Scientist: The site's most distinctive residue is a tryptophan at the very end of the target, the small ribosomal subunit protein uS8 from Mycoplasmoidaceae. The binder is a nanobody, and both chains are numbered sequentially, with no antibody scheme.

Target: MYMDPISDLLLRIKTGTKTKRNSVVVKTSKLVTNILEILKNEGYIEGFKTESIGKNKNQTVVNLKYRNNVSSITGLKQISKPGLRIYSEAQKLPKVLNGLGIAIISTSMGLMTDKNAKKNNVGGEVIAYVW

Starting nanobody: QVQLQESGGGLVQPGGSLRLSCAASGSTDSIVSMGWYRQDPGKGRELVALIFSNGKIYYAGSVKGRFTISRDNAKNTVYLEMSSLKPEDTAVYYCNAATLDKGVGERRFWGQGTQVTVSS

The two are predicted to dock like this:
Amino acid sequence: MYMDPISDLLLRIKTGTKTKRNSVVVKTSKLVTNILEILKNEGYIEGFKTESIGKNKNQTVVNLKYRNNVSSITGLKQISKPGLRIYSEAQKLPKVLNGLGIAIISTSMGLMTDKNAKKNNVGGEVIAYVW
Amino acid sequence: QVQLQESGGGLVQPGGSLRLSCAASGSTDSIVSMGWYRQDPGKGRELVALIFSNGKIYYAGSVKGRFTISRDNAKNTVYLEMSSLKPEDTAVYYCNAATLDKGVGERRFWGQGTQVTVSS
Repeated sequence: MYMDPISDLLLRIKTGTKTKRNSVVVKTSKLVTNILEILKNEGYIEGFKTESIGKNKNQTVVNLKYRNNVSSITGLKQISKPGLRIYSEAQKLPKVLNGLGIAIISTSMGLMTDKNAKKNNVGGEVIAYVW
Repeated sequence: QVQLQESGGGLVQPGGSLRLSCAASGSTDSIVSMGWYRQDPGKGRELVALIFSNGKIYYAGSVKGRFTISRDNAKNTVYLEMSSLKPEDTAVYYCNAATLDKGVGERRFWGQGTQVTVSS
């Protein structure tokens, strides 16, 4: 059964942070990699590395981030789902926790944060909130 | 809906200390953060400190090291311990709670505010 790649990614990270794991394994894809770059650049994870586990098989290891035994990720919420896509214009992009969280926006210029999308005056599909 | 009740403000000399309290009631299970904002006359509200539901804490640079935010989960109450108070800390302090709504981002709930005055 096919699972939505974003839903799968967010679930694995959420579960890992709840159980205080140092890392989680997620499926490799371009979309996943783009989301993880945003999470790394925004300080929600320490980083990630994609590695080969066999012929034509890859996995991505996400290094989770904690400070004083508290995860840098408080929560993740998928917004746009198969069957219910949520779009926003640049001027109406959601603001998460007064800017202390982010919204990940899929735009014509690529995946970016709500702050960067507003700066570039582009709207798009609201993928997820992270805080 | 979430209702917030602040207490603990007042007049204090420079270098003094105050403790603000904020009790939340109503639909508190959906709260993702609680904290404090303050407002100078003629200005907008500025964030002072937040505590997230998982214990993650943020402080504005101007209060870091002097103010401490904490939460009593059993009482749904957030505290702001303010020490080494300066005249520039004078403001109305507002308790804030936030929930996250799909598509809109955040919803915010506010207390009525409590005056803190720091002067000789």

Colleague: That is Trp131, which the binder's three CDR loops contact along with the target's Leu97. Every structure and binding change here is computed, not measured.

Scientist: What's your best estimate for binder Tyr58 to Leu with Asp101 to Trp: stronger, weaker or unchanged binding?

Colleague: Much weaker, by this estimate. Tyr58 in CDR2 rests on target Leu100, and Asp101 in CDR3 grazes target Tyr129. The mutant has no reliable pose, so neither mutation can be singled out.

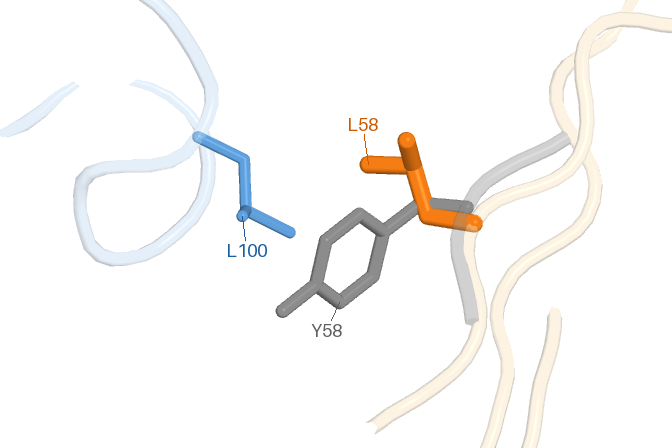
Tyr58 to Leu beside target Leu100, with the old side chain gray, the new one orange and target residues blue. Only one of the repeated predictions is pictured each time, with dashes for its possible hydrogen bonds; a bond that most other predictions lack is treated as absent in the text.

Scientist: Phe52 to Tyr: keep or toss?

Colleague: Toss; predicted binding worsens sharply. Phe52 in CDR2 sits against target Thr74, Leu97 and Trp131, and with tyrosine no convincing complex forms. The added hydroxyl may lack room or a partner in this largely nonpolar spot.

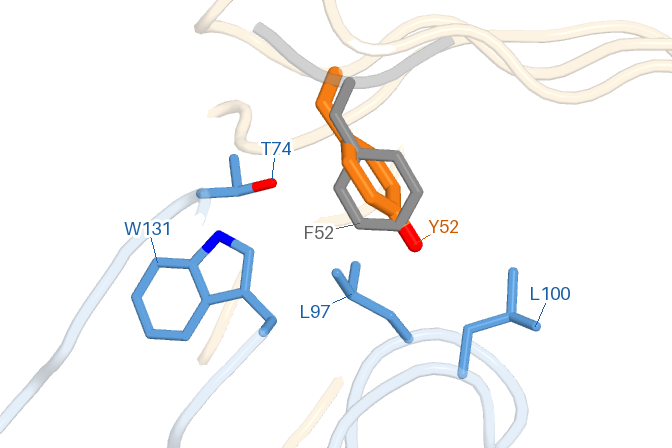
Phe52 to Tyr among target Thr74, Leu97, Leu100 and Trp131.

Scientist: How does binding shift, if at all, with Leu50 to Phe?

Colleague: It hardly shifts in the prediction. Either side chain at this CDR2 position touches target Leu100. Binder Tyr37 gains a hydrogen bond to target Asn98, while binder Gly105 loses its backbone bond to target Tyr129. The starting design remains the current lead.

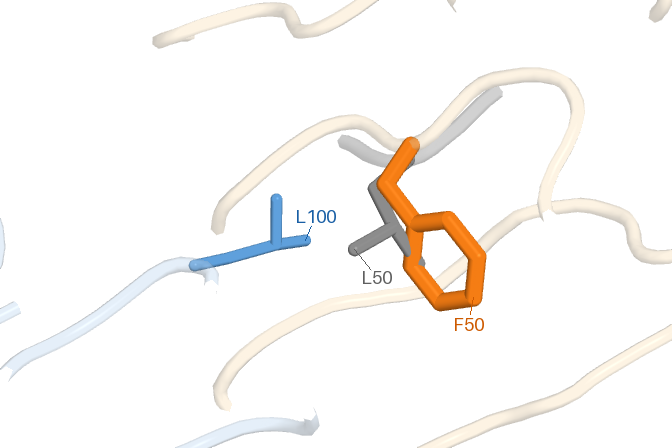
Leu50 to Phe beside target Leu100.

Scientist: Would you classify Ser33 to Ala as affinity-enhancing, affinity-reducing or neutral?

Colleague: Affinity-enhancing, as modelled, and it becomes the current lead. This CDR1 position only brushes target Leu97 before and after, so the contacts don't explain the gain.

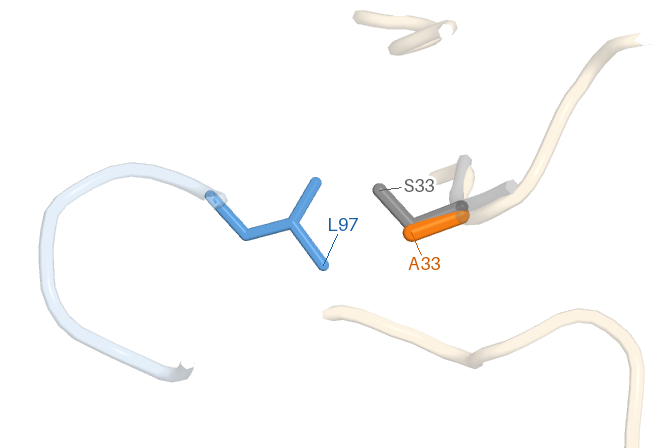
Ser33 to Ala near target Leu97.

Scientist: What do you estimate for Val32 to Ile with Tyr58 to Arg?

Colleague: A large predicted weakening. Ile32 in CDR1 still meets target Leu97 and Trp131, and Arg58 still meets target Leu100. CDR3 adds contact with target Val96 and Tyr129, but binder Leu50 and Phe52 come away from target Leu100. That loosened hydrophobic patch may be the cost, whichever mutation causes it.

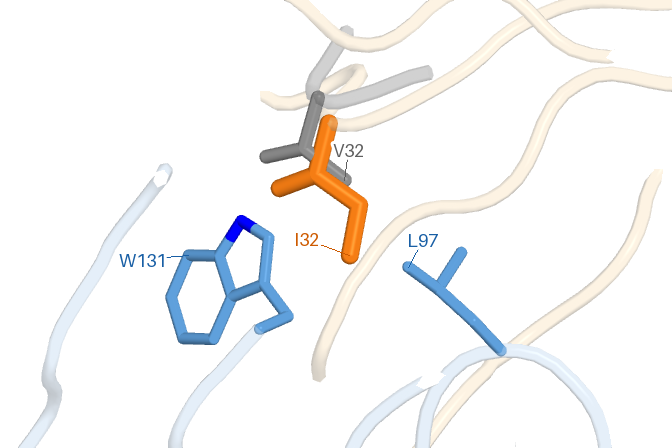
Val32 to Ile against target Leu97 and Trp131.

Scientist: Keep or toss Lys56 to Leu?

Colleague: Toss; modelled binding falls steeply, and the pose becomes uncertain. Lys56 in CDR2 lies against target Ser72 and hydrogen-bonds to its backbone. Leucine's side chain cannot donate that bond, a plausible reason.

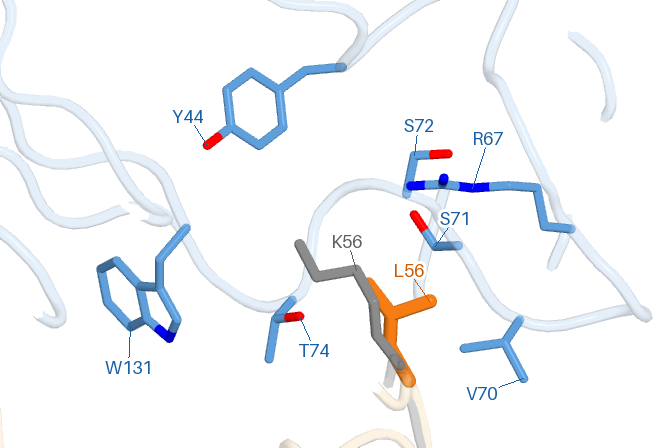
Lys56 to Leu near target Tyr44, Ser71, Ser72 and Thr74.

Scientist: Does binding shift with Lys56 to Arg plus Glu106 to Gly?

Colleague: Not appreciably, by the prediction, so the current lead stands. Arginine, another long donor, preserves the hydrogen bond and packing at target Ser72. In CDR3, glycine gives up Glu106's packing on target Leu97 and its bonding to the backbone there, while binder Leu100 gains contact with that leucine. The mutations could be offsetting each other.

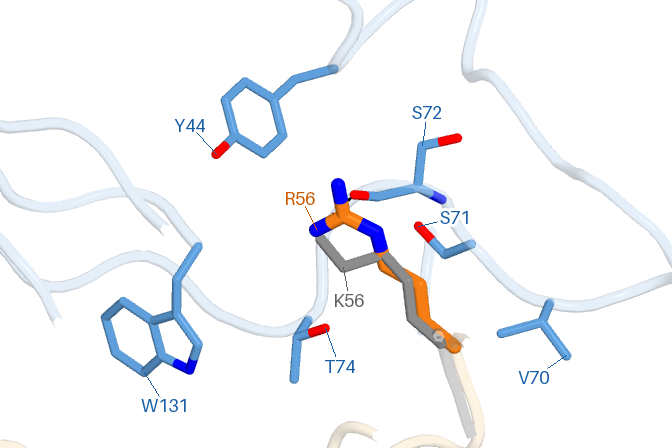
Lys56 to Arg near target Tyr44, Ser71, Ser72 and Thr74.

Scientist: How would you classify Asn54 to Glu with Gly55 to Pro?

Colleague: Strongly affinity-reducing in the model, with no trustworthy pose. Asn54 in CDR2 hydrogen-bonds to target Thr74 and the backbone of Ser71 and Ile73, while binder Gly55 skims target Val70. Glutamate lacks the amide donor and proline restricts the turn, so either could be responsible.

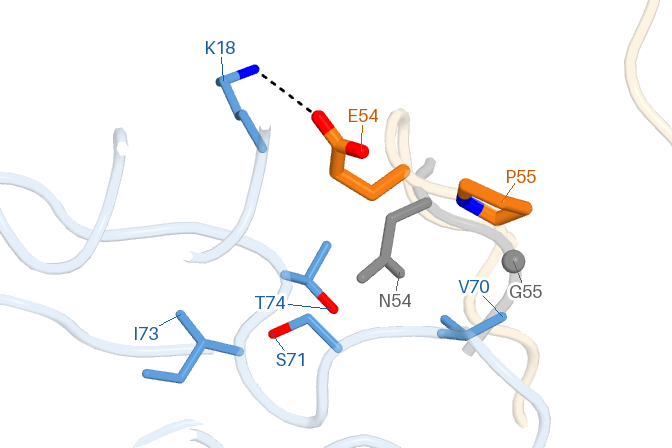
Asn54 to Glu and Gly55 to Pro near target Val70, Ser71, Ile73 and Thr74.

Scientist: Does binder Leu100 to Ile with Lys102 to Asp strengthen, weaken or preserve binding?

Colleague: Strengthens, by this estimate, and both enter the current lead. In CDR3, Lys102 sits close to target Lys77 and Lys81, like charges together; aspartate forms salt bridges with them. Ile100 keeps target Trp131 and trades Val96 contact and a backbone bond to Lys77 for packing on Lys77, Leu97 and Tyr129. CDR2 loses some contact at target Ser72 and Ile73. Charge reversal is an attractive explanation, but isoleucine may contribute too.

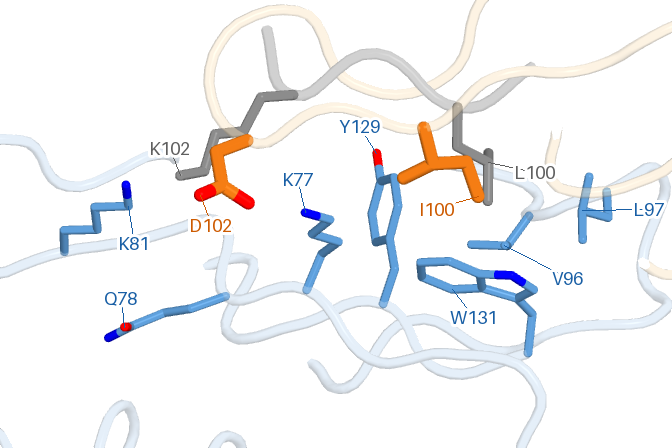
Binder Leu100 to Ile and Lys102 to Asp near target Lys77, Lys81, Tyr129 and Trp131.

Scientist: Glu106 to Met: keep or toss?

Colleague: Toss; expected binding worsens. Methionine still touches target Leu97 but drops the hydrogen bond to its backbone, and binder Val32 loses touch with that leucine. A long nonpolar side chain seems poorly suited beside this stretch of backbone.

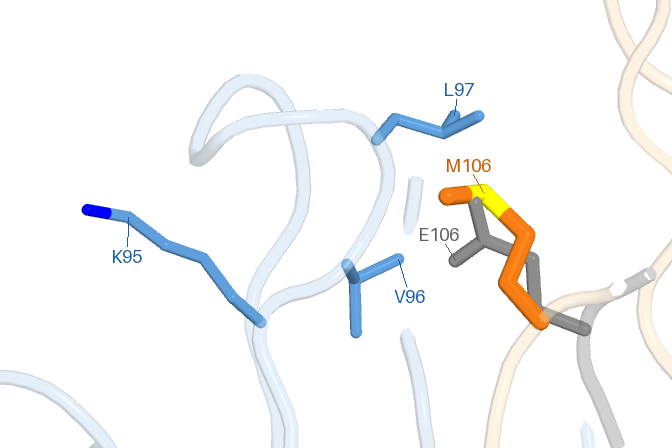
Glu106 to Met beside target Lys95, Val96 and Leu97.

Scientist: Which way, if any, does Phe52 to Leu shift binding?

Colleague: Predicted binding stays about level, and the current lead is unchanged. Leucine retains target Thr74 but lets go of Leu97, Leu100 and Trp131, and binder Asp102 loses its bridge to target Lys81. The contacts don't explain why this costs so little.

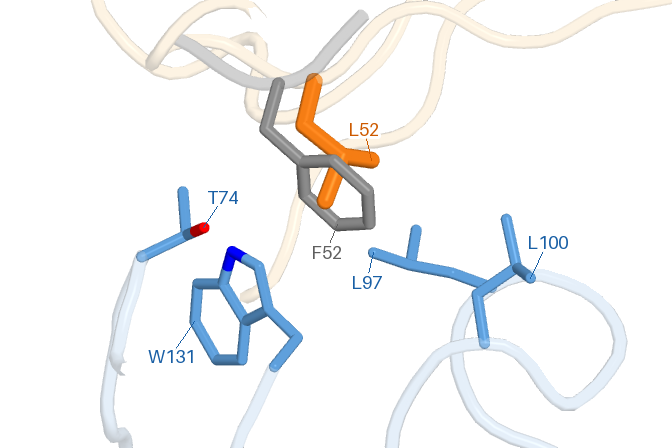
Phe52 to Leu among target Thr74, Leu97, Leu100 and Trp131.

Scientist: Classify Tyr58 to Leu with Ala98 to Phe.

Colleague: Neutral, as computed, so neither is kept. Leu58 still rests on target Leu100. In CDR3, Phe98 packs against target Leu97 and Asn98, where alanine barely reaches. CDR2 regains contact at target Ser72 and Ile73, but binder Asp102 loses its bridge to target Lys77, among other exchanges. Leucine being tolerable here casts suspicion on Asp101 to Trp in the first design, though the backgrounds differ.

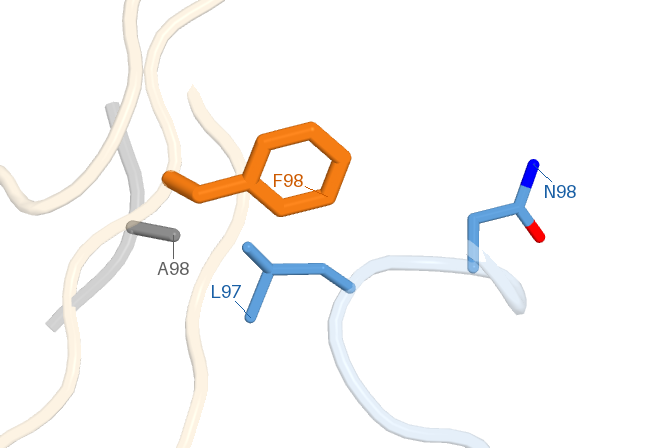
Ala98 to Phe against target Leu97 and Asn98.

Scientist: What's your estimate for Glu106 to Ser?

Colleague: It strengthens predicted binding and joins the current lead. Serine keeps the packing and backbone bond at target Leu97, and adds hydrogen bonding to the backbone of target Lys95, partly through its own main chain. Binder Asp101 gains a backbone bond to target Tyr129 and the CDR2 contacts at Ser72 and Ile73 return, although CDR3 loses some contact with target Lys77 and Lys81. A small polar side chain probably lets the backbones draw together.

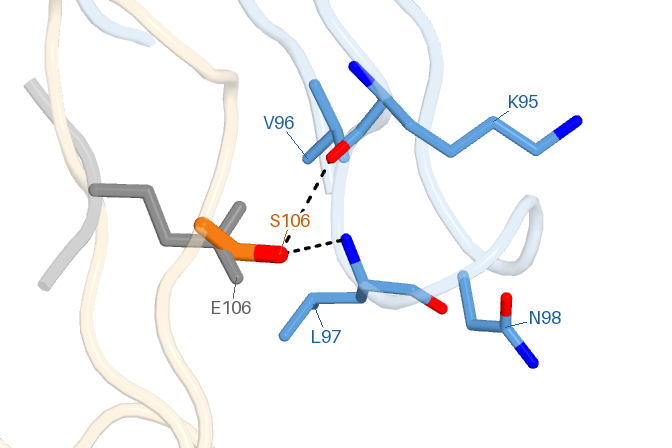
Glu106 to Ser beside target Lys95, Val96, Leu97 and Asn98.

Scientist: Keep or toss Phe52 to Leu with Arg108 to Asp?

Colleague: Keep both in the current lead; modelled binding improves. This time Leu52 holds target Thr74, Leu97 and Trp131, giving up only Leu100. Arg108 in CDR3 scarcely meets target Asn98, whereas aspartate hydrogen-bonds to it, as does the binder's framework Tyr37. Binder Val32 slips off target Leu97. Leu52 alone is neutral in an earlier background, which points toward Asp108 without proving it.

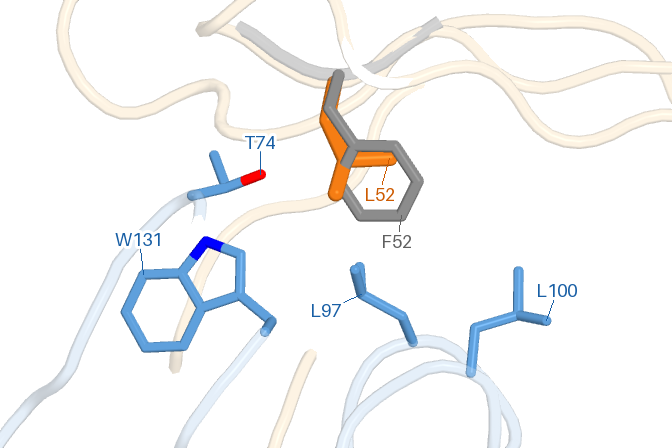
Phe52 to Leu beside target Thr74, Leu97, Leu100 and Trp131.

Scientist: Is there any shift with Gly103 to Ser?

Colleague: None to speak of is predicted, and glycine stays. Either residue at this CDR3 position merely grazes target Pro94 and Tyr129, so the hydroxyl apparently adds little.

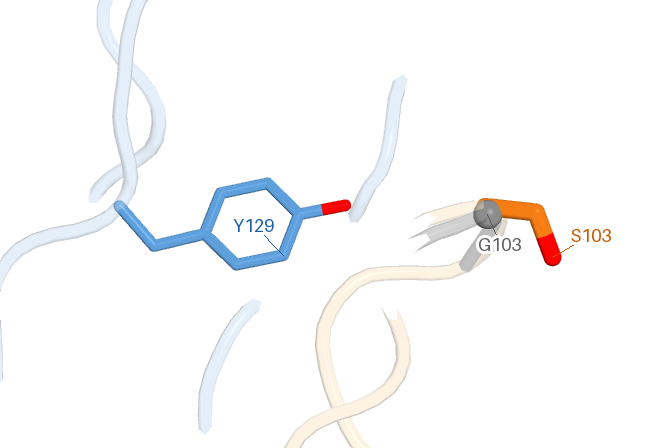
Gly103 to Ser near target Tyr129.

Scientist: And how do you classify Ser53 to Gly with Tyr58 to Trp?

Colleague: Affinity-reducing, in the prediction. Position 53 in CDR2 stays marginal to target Thr74, and Trp58 still lies on target Leu100. Binder Ala33 and Leu47 even gain packing on target Leu97 and Leu100, respectively. The contacts leave the decline unexplained, and either mutation could be the cause.

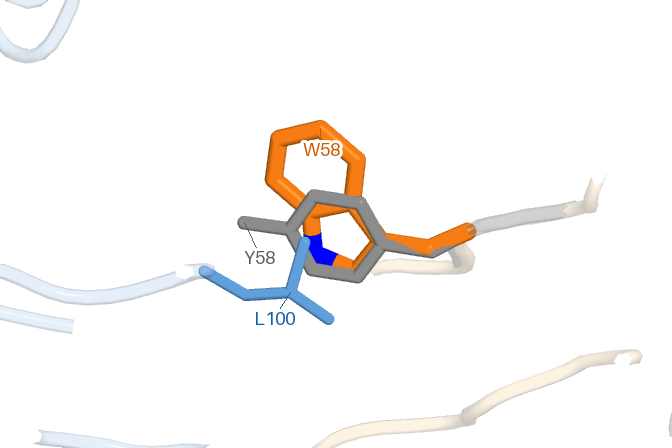
Tyr58 to Trp against target Leu100.

Scientist: Which design comes out best overall?

Colleague: The one carrying Ser33 to Ala, Phe52 to Leu, Leu100 to Ile, Lys102 to Asp, Glu106 to Ser and Arg108 to Asp. It is predicted to bind far better than the start, with a confidently modelled interface.

Its sequence: QVQLQESGGGLVQPGGSLRLSCAASGSTDSIVAMGWYRQDPGKGRELVALILSNGKIYYAGSVKGRFTISRDNAKNTVYLEMSSLKPEDTAVYYCNAATIDDGVGSRDFWGQGTQVTVSS

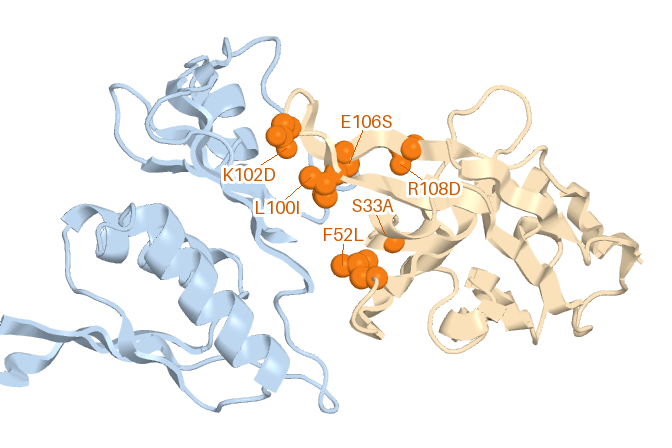
The final complex, with the target pale blue, the binder pale orange and side chains that differ from the start as orange spheres.

Scientist: So what does this target want from a binder?

Colleague: The predictions favor nonpolar cover for target Trp131 and its surroundings, supplied by binder Val32, Leu or Phe at 52, and Ile100, with Tyr58 on target Leu100 and alanine at 33. Along target Ser71 to Thr74, they favor hydrogen-bond donors: Asn54, and lysine or possibly arginine at 56. In CDR3, they favor Asp102 facing target Lys77, a small polar Ser106 against the backbone from Lys95 to Leu97, and Asp108 accepting a hydrogen bond from Asn98, though both aspartates arrive alongside other mutations.

They argue against tyrosine at 52, leucine at 56, methionine at 106 and disturbing the Asn54 and Gly55 turn. Extra bulk at 50, 58 or 98 brings no predicted gain in these designs.